User: A tryptophan stands out in a helix of my target, methylated-DNA--protein-cysteine methyltransferase, where a 75-residue minibinder is modelled against it.

Target: MTTVYWTELDAPVGRLLLTADTGGALTSLSVPGQQGGRSVQSVRDGGRHDSGPFRAAADQLAAYFAGELKEFQLELSPCGTEFRQRVWTALDEVPYGATVTYGEIAARIGASRAAVRAVGRAIGANPLLIVRPCHRVIGADGSMTGYAGGVERKVWLLTLEGALTD

Starting binder: PSPALAYLRRAWRQLKKESEARKGKREGQRVVLRRWQTMLPMTRMMRDKSKDKEEKQTFQDYVEAHEEVIRRIKQ

The predicted pose of the binder on its target:
Amino acid sequence: MTTVYWTELDAPVGRLLLTADTGGALTSLSVPGQQGGRSVQSVRDGGRHDSGPFRAAADQLAAYFAGELKEFQLELSPCGTEFRQRVWTALDEVPYGATVTYGEIAARIGASRAAVRAVGRAIGANPLLIVRPCHRVIGADGSMTGYAGGVERKVWLLTLEGALTD
Amino acid sequence: PSPALAYLRRAWRQLKKESEARKGKREGQRVVLRRWQTMLPMTRMMRDKSKDKEEKQTFQDYVEAHEEVIRRIKQ
């Protein structure tokens, strides 16, 4: 999987950095200062700046932040182990406006309770913030920690979706 | 109007419409107001944590847009 294109998009949660492969499938979406994220300079040096491959993502992100879009319809091609890919695919099943626990994600993929920490690490390694809804996964006690984009962005996104106040 | 304000006005109208359809005008408006009042401190915290001057200004634009939307809802 080779990242070829990148662009930046302004959003209420900060300037988003998007990358895509040669076919235009998204490989990453990151926020400023993201824990475990690549530097902006490293991404810029490794690919070609072109907004064209990102038109669908830009339109859908604008609609999402406007509260109009509840489900993304985008081609995604993230890099990761088979285990991580299983975890990330399970995130797609968490509906807009809902939350689930890390243990519930583990159960959905058939992982034991002993594997919940590994599931949590995989969720925290999600390369496609927002469009794959790792922000909808919370601790069993309601804690908001573990989101690569930071707790403020997690609360902001969940509040937009009505998951915390409705 | 700034891009931030134009975006947040669009978001406010959409969320207001959906909340009113579910809960009626009074309760729907209270729900949307509560959301905006919750989001504003988060935007302020993101601004305050930013180390880049341009990024701080972008968040400040969104803070001002949130404040304006809240003011409009209350009127």
């Amino acid at each position: 999987m080779t990242t070829v294109y990148w662009t930046e998009l302004d959003a209420p949660v900060g300037r988003l950095l998007l990358t895509a492969d040669t076919g235009g499938a998204l490989t990453s979406l990151s926020v400023p200062g993201q824990q475990g994220g690549r530097s902006v300079q490293s991404v810029r040096d490794g690919g070609r700046h072109d907004s064209g491959p990102f038109r669908a993502a830009a339109d859908q992100l604008a609609a999402y932040f406007a509260g109009e879009l509840k489900e993304f319809q985008l081609e995604l091609s993230p890099c990761g182990t088979e285990f991580r890919q299983r975890v990330w695919t399970a995130l797609d099943e968490v509906p807009y406006g809902a939350t689930v626990t890390y243990g519930e994600i583990a159960a959905r993929i058939g992982a034991s309770r002993a594997a919940v920490r590994a599931v949590g690490r995989a969720i925290g390694a999600n390369p496609l913030l927002i469009v794959r809804p790792c922000h909808r996964v919370i601790g069993a006690d309601g804690s908001m920690t573990g989101y690569a984009g930071g707790v403020e962005r997690k609360v902001w996104l969940l509040t937009l979706e009505g998951a915390l106040t409705d | 109007p700034s891009p931030a304000l134009a975006y947040l006005r669009r978001a406010w109208r959409q969320l207001k419409k959906e909340s009113e359809a579910r809960k009626g005008k009074r309760e729907g408006q209270r729900v949307v107001l509560r959301r905006w009042q919750t989001m504003l401190p988060m935007t302020r915290m993101m601004r305050d944590k930013s180390k880049d001057k341009e990024e701080k200004q972008t968040f400040q634009d969104y803070v001002e847009a949130h404040e304006e939307v809240i003011r409009r809802i209350k009127q």

How do they meet?

Reply: That tryptophan, Trp156, faces the binder's second and third helices, and the target's Pro12 loop lies against the first and third. All structures and binding changes here are computed predictions, not measurements.

User: How does T43F change binding?

Reply: It is predicted to erode binding sharply. The binder's Thr43 hydrogen-bonds to the target's Trp156. Phenylalanine touches Trp156 and Pro12 but cannot make that bond, and its bulk may be why the binder's Met46 loses the target's Val13 and Trp156.

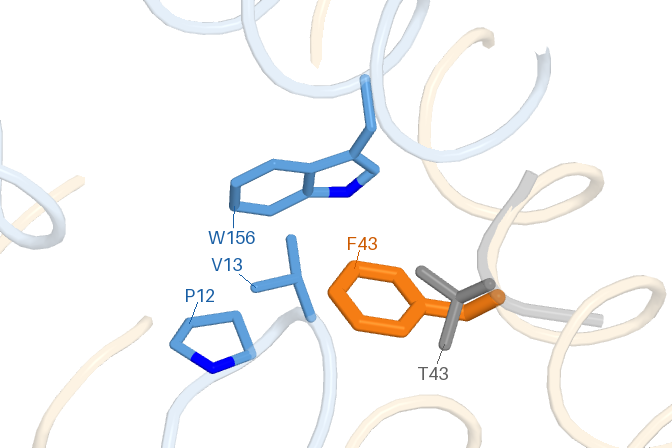
T43F with the old side chain gray, the new one orange, and target Pro12, Val13 and Trp156 blue. Dashes in these pictures mark polar contacts in a single prediction; the discussion ignores those that don't recur across predictions.

User: Is H66F worth synthesizing for tighter binding?

Reply: No, it is expected to bind far worse. The binder's His66 rests against the target's Trp156, while the mutant has no reliable placement. Phenylalanine keeps a ring, so histidine's smaller size or polar nitrogens may matter.

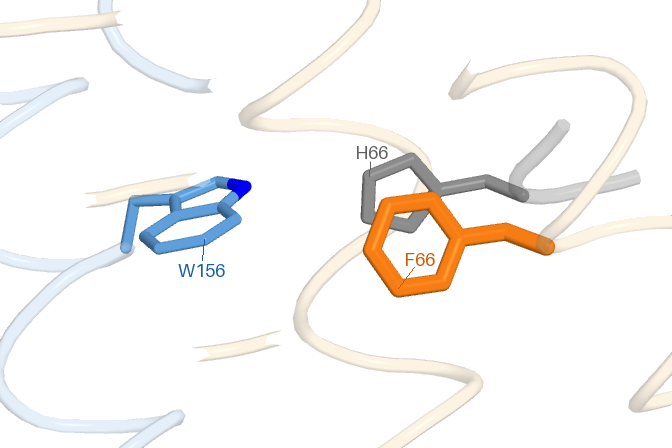
H66F overlaid on the earlier pose, beside target Trp156.

User: Does binding get worse or better with M39F?

Reply: Much worse, the prediction says. The binder's Met39 nestles among the target's Trp156, Thr159 and Leu160. The mutant's position is uncertain, perhaps because a rigid ring cannot follow that surface as methionine does.

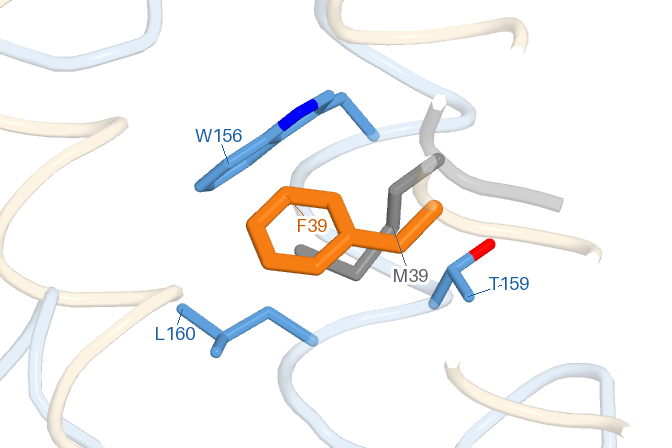
M39F overlaid on the earlier pose, with target Trp156, Thr159 and Leu160.

User: What does M42L do?

Reply: It severely weakens predicted binding. The binder's Met42 spans the target's Glu152, Val155 and Trp156, and leucine yields no convincing complex. Both are hydrophobic, so leucine's shorter, branched shape is the likely problem.

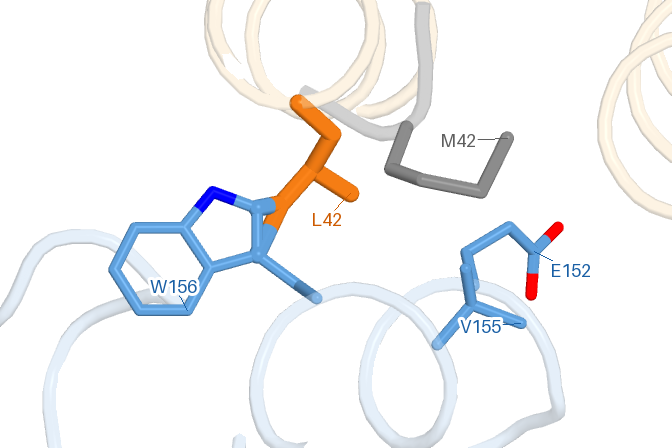
M42L beside target Glu152, Val155 and Trp156.

User: Would R22Y be worth making?

Reply: No, modelled binding falls steeply, and the mutant docks unreliably. The binder's Arg22, in the first helix, has no consistent target contact in the working design, so contacts don't explain this.

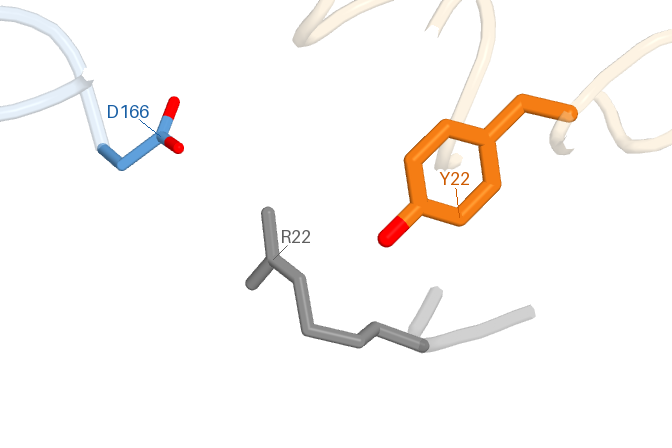
R22Y overlaid on the earlier pose, near target Asp166.

User: Better or worse with M46L?

Reply: Far worse, by prediction. The binder's Met46 bridges the target's Val13 in the loop and Arg153 and Trp156 in the helix. Leucine gives no dependable pose, possibly lacking the reach to join them.

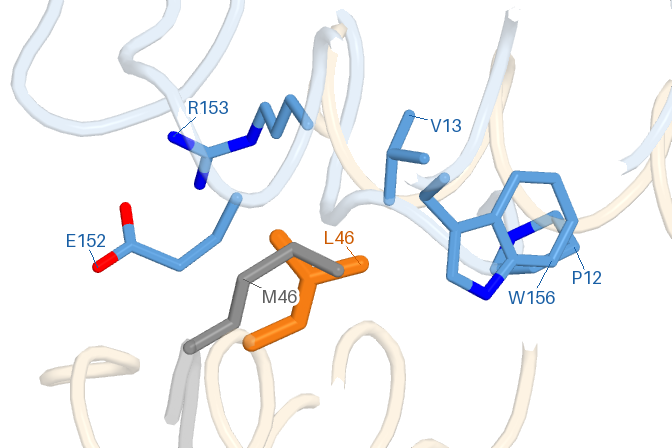
M46L overlaid on the earlier pose, with target Val13, Arg153 and Trp156.

User: How does R22E affect binding?

Reply: It erodes predicted binding heavily, leaving the placement unresolved. Again, no steady contact accounts for it. Both replacements remove the binder's positive charge here, so an electrostatic role is plausible.

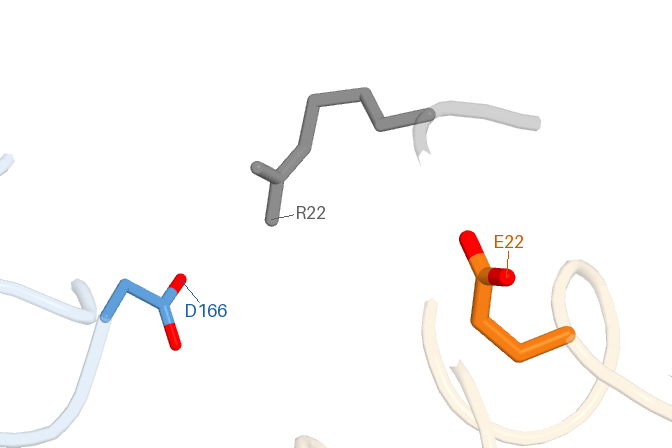
R22E overlaid on the earlier pose, near target Asp166.

User: Should I synthesize Y62N?

Reply: Probably not; predicted binding is about unchanged. The binder's Tyr62 covers the target's Ala11 and Pro12. Asparagine gives up Ala11 but still touches Pro12 and hydrogen-bonds to its backbone, which may offset the lost ring. The starting sequence remains the working design.

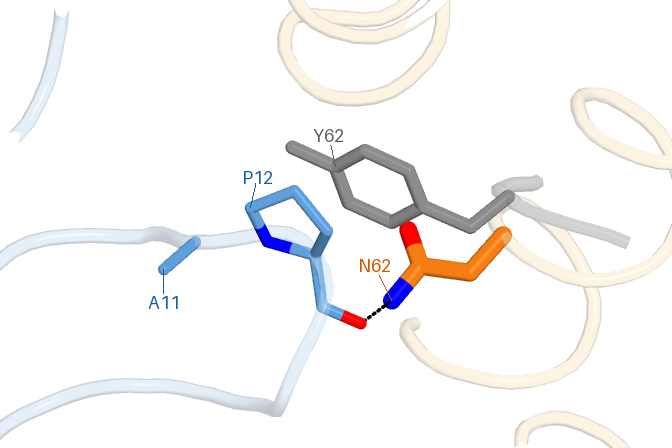
Y62N beside target Ala11 and Pro12.

User: Which way does M46R move binding?

Reply: Strongly downward, in the prediction. Arginine keeps methionine's contacts with the target's Val13 and Arg153, but loses Trp156 and brings like charge close to Arg153. The binder's Met42 and Lys49 also stop packing against the target's Glu152. Alongside M46L, this suggests a need for a long, uncharged side chain.

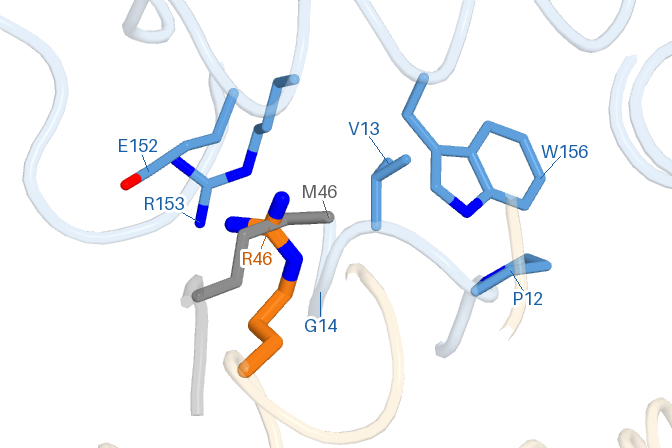
M46R among target Val13, Glu152, Arg153 and Trp156.

User: What is the effect of F59W?

Reply: A large predicted loss of binding. The binder's Phe59 lies on the target's Val13 and Gly14. Tryptophan retains only Gly14, and the binder's His66 parts from the target's Trp156, as though the bigger ring displaces the third helix.

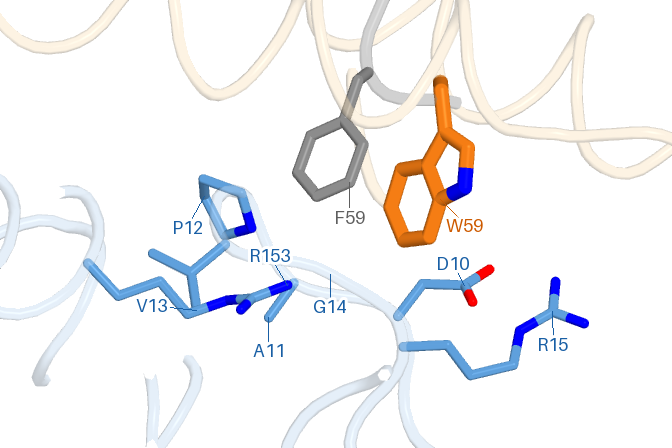
F59W against the target loop around Val13 and Gly14.

User: Is H66I a candidate for synthesis?

Reply: No, it is expected to bind much worse. Isoleucine replaces the histidine touching the target's Trp156, and no trustworthy complex emerges. Both hydrophobic replacements fare badly, which suggests this spot prefers a polar ring.

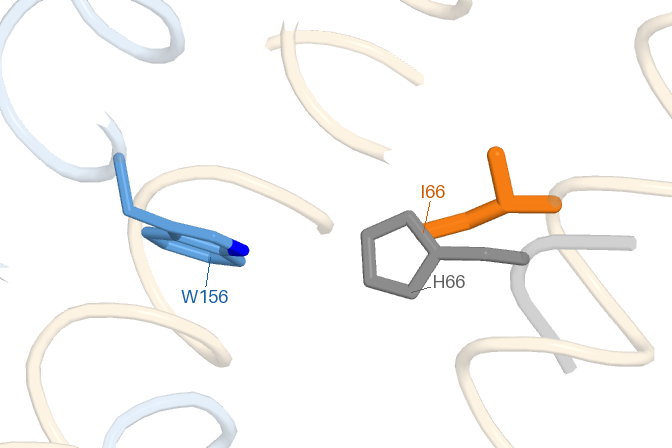
H66I overlaid on the earlier pose, beside target Trp156.

User: Does M45L help or hurt?

Reply: It hurts predicted binding badly. The binder's Met45 lies along the target's Glu152, and the mutant has no settled placement. Leucine may fit less well, though one contact hardly explains so large a drop.

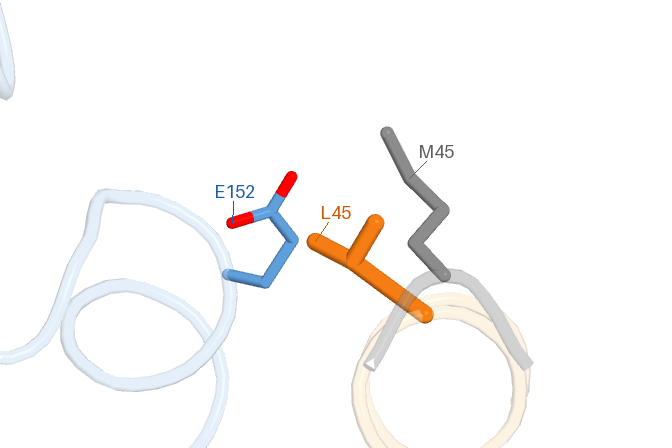
M45L overlaid on the earlier pose, beside target Glu152.

User: How does Q14E change things?

Reply: Computed binding drops sharply. The binder's Gln14 sits against the target's Gly67 and Glu68. Glutamate has nearly the same shape but yields no reliable pose, plausibly because Glu68 repels it.

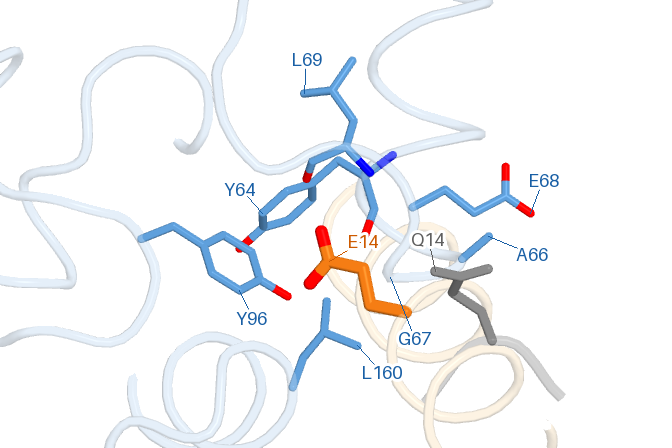
Q14E overlaid on the earlier pose, near target Gly67 and Glu68.

User: Is T58V worth making?

Reply: Yes, likely, since predicted binding improves. The binder's Thr58 has no lasting target contact, whereas valine packs against the target's Asp10. The binder's Tyr62 also reaches Asp10 and hydrogen-bonds to its backbone. Swapping a hydroxyl for a methyl may seat the third helix more snugly. This mutant becomes the working design.

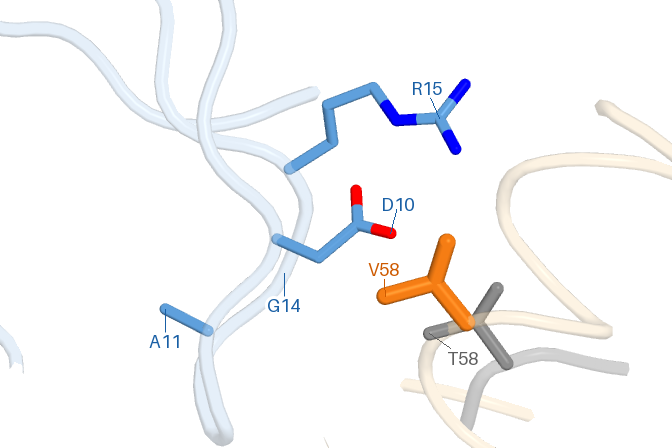
T58V beside target Asp10, Ala11, Gly14 and Arg15.

User: With Y7L added, is binding worse or better?

Reply: Better, the prediction says. The binder's Tyr7 touches the target's Pro12 and Phe65; leucine keeps Pro12 and trades Phe65 for Ala62 and Ala66. The binder's Ala11, Leu15 and Glu18 gain contacts with the target's Ala66, Leu160 and Lys70, respectively, although others disappear, including the hydrogen bond from the binder's Tyr62. The smaller side chain perhaps lets the first helix settle closer. The working design now carries both mutations.

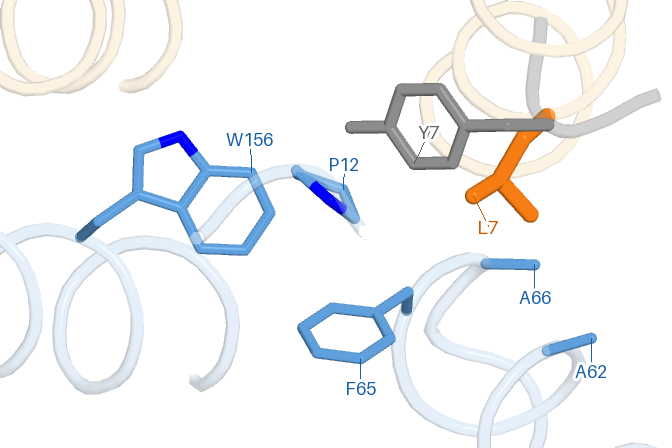
Y7L among target Pro12, Ala62, Phe65 and Ala66.

User: What does F59V do to that design?

Reply: It greatly erodes predicted binding, and the pose becomes uncertain. Valine probably cannot cover the target's Val13 and Gly14 as phenylalanine does. Given F59W, the fit seems sensitive to size in both directions.

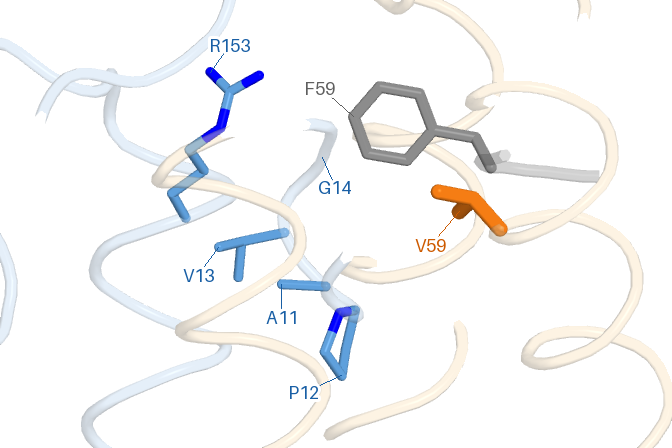
F59V overlaid on the earlier pose, near target Val13 and Gly14.

User: Which design comes out best?

Reply: Y7L+T58V, which is predicted to bind better than the start and has a confidently modelled interface.

Final binder: PSPALALLRRAWRQLKKESEARKGKREGQRVVLRRWQTMLPMTRMMRDKSKDKEEKQVFQDYVEAHEEVIRRIKQ

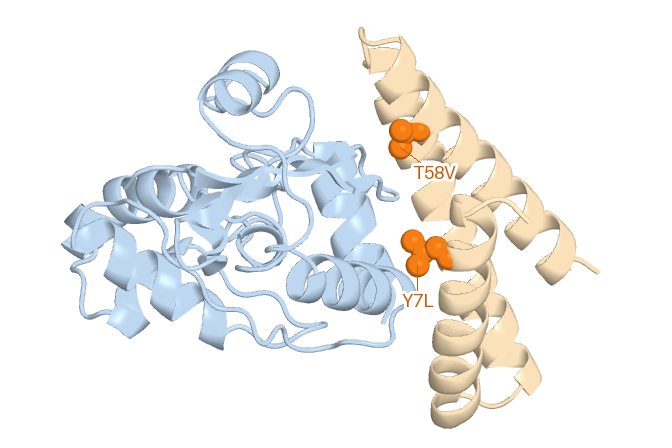
The final complex, with the target pale blue, the binder pale orange, and the Y7L and T58V side chains as orange spheres.

User: What does this target want from a binder?

Reply: The predictions favor flexible methionines at binder positions 39, 42 and 46 around the target's Trp156, with Met45 alongside. The binder's Thr43 and His66 supply polar partners, and both hydrogen-bond to that tryptophan in the final model. Against the target's Pro12 loop and its surroundings, the favored binder residues are Phe59 and the compact, hydrophobic Leu7 and Val58, while position 62 accepts tyrosine or asparagine.

At the rim, the predictions favor keeping the binder's neutral Gln14 and positive Arg22. The latter forms a salt bridge with the target's Asp166 in the final model, which may explain its sensitivity. They argue against replacing those methionines with leucine, putting phenylalanine beside the target's Trp156, resizing the binder's Phe59, or placing like charges near the target's Arg153 or Glu68.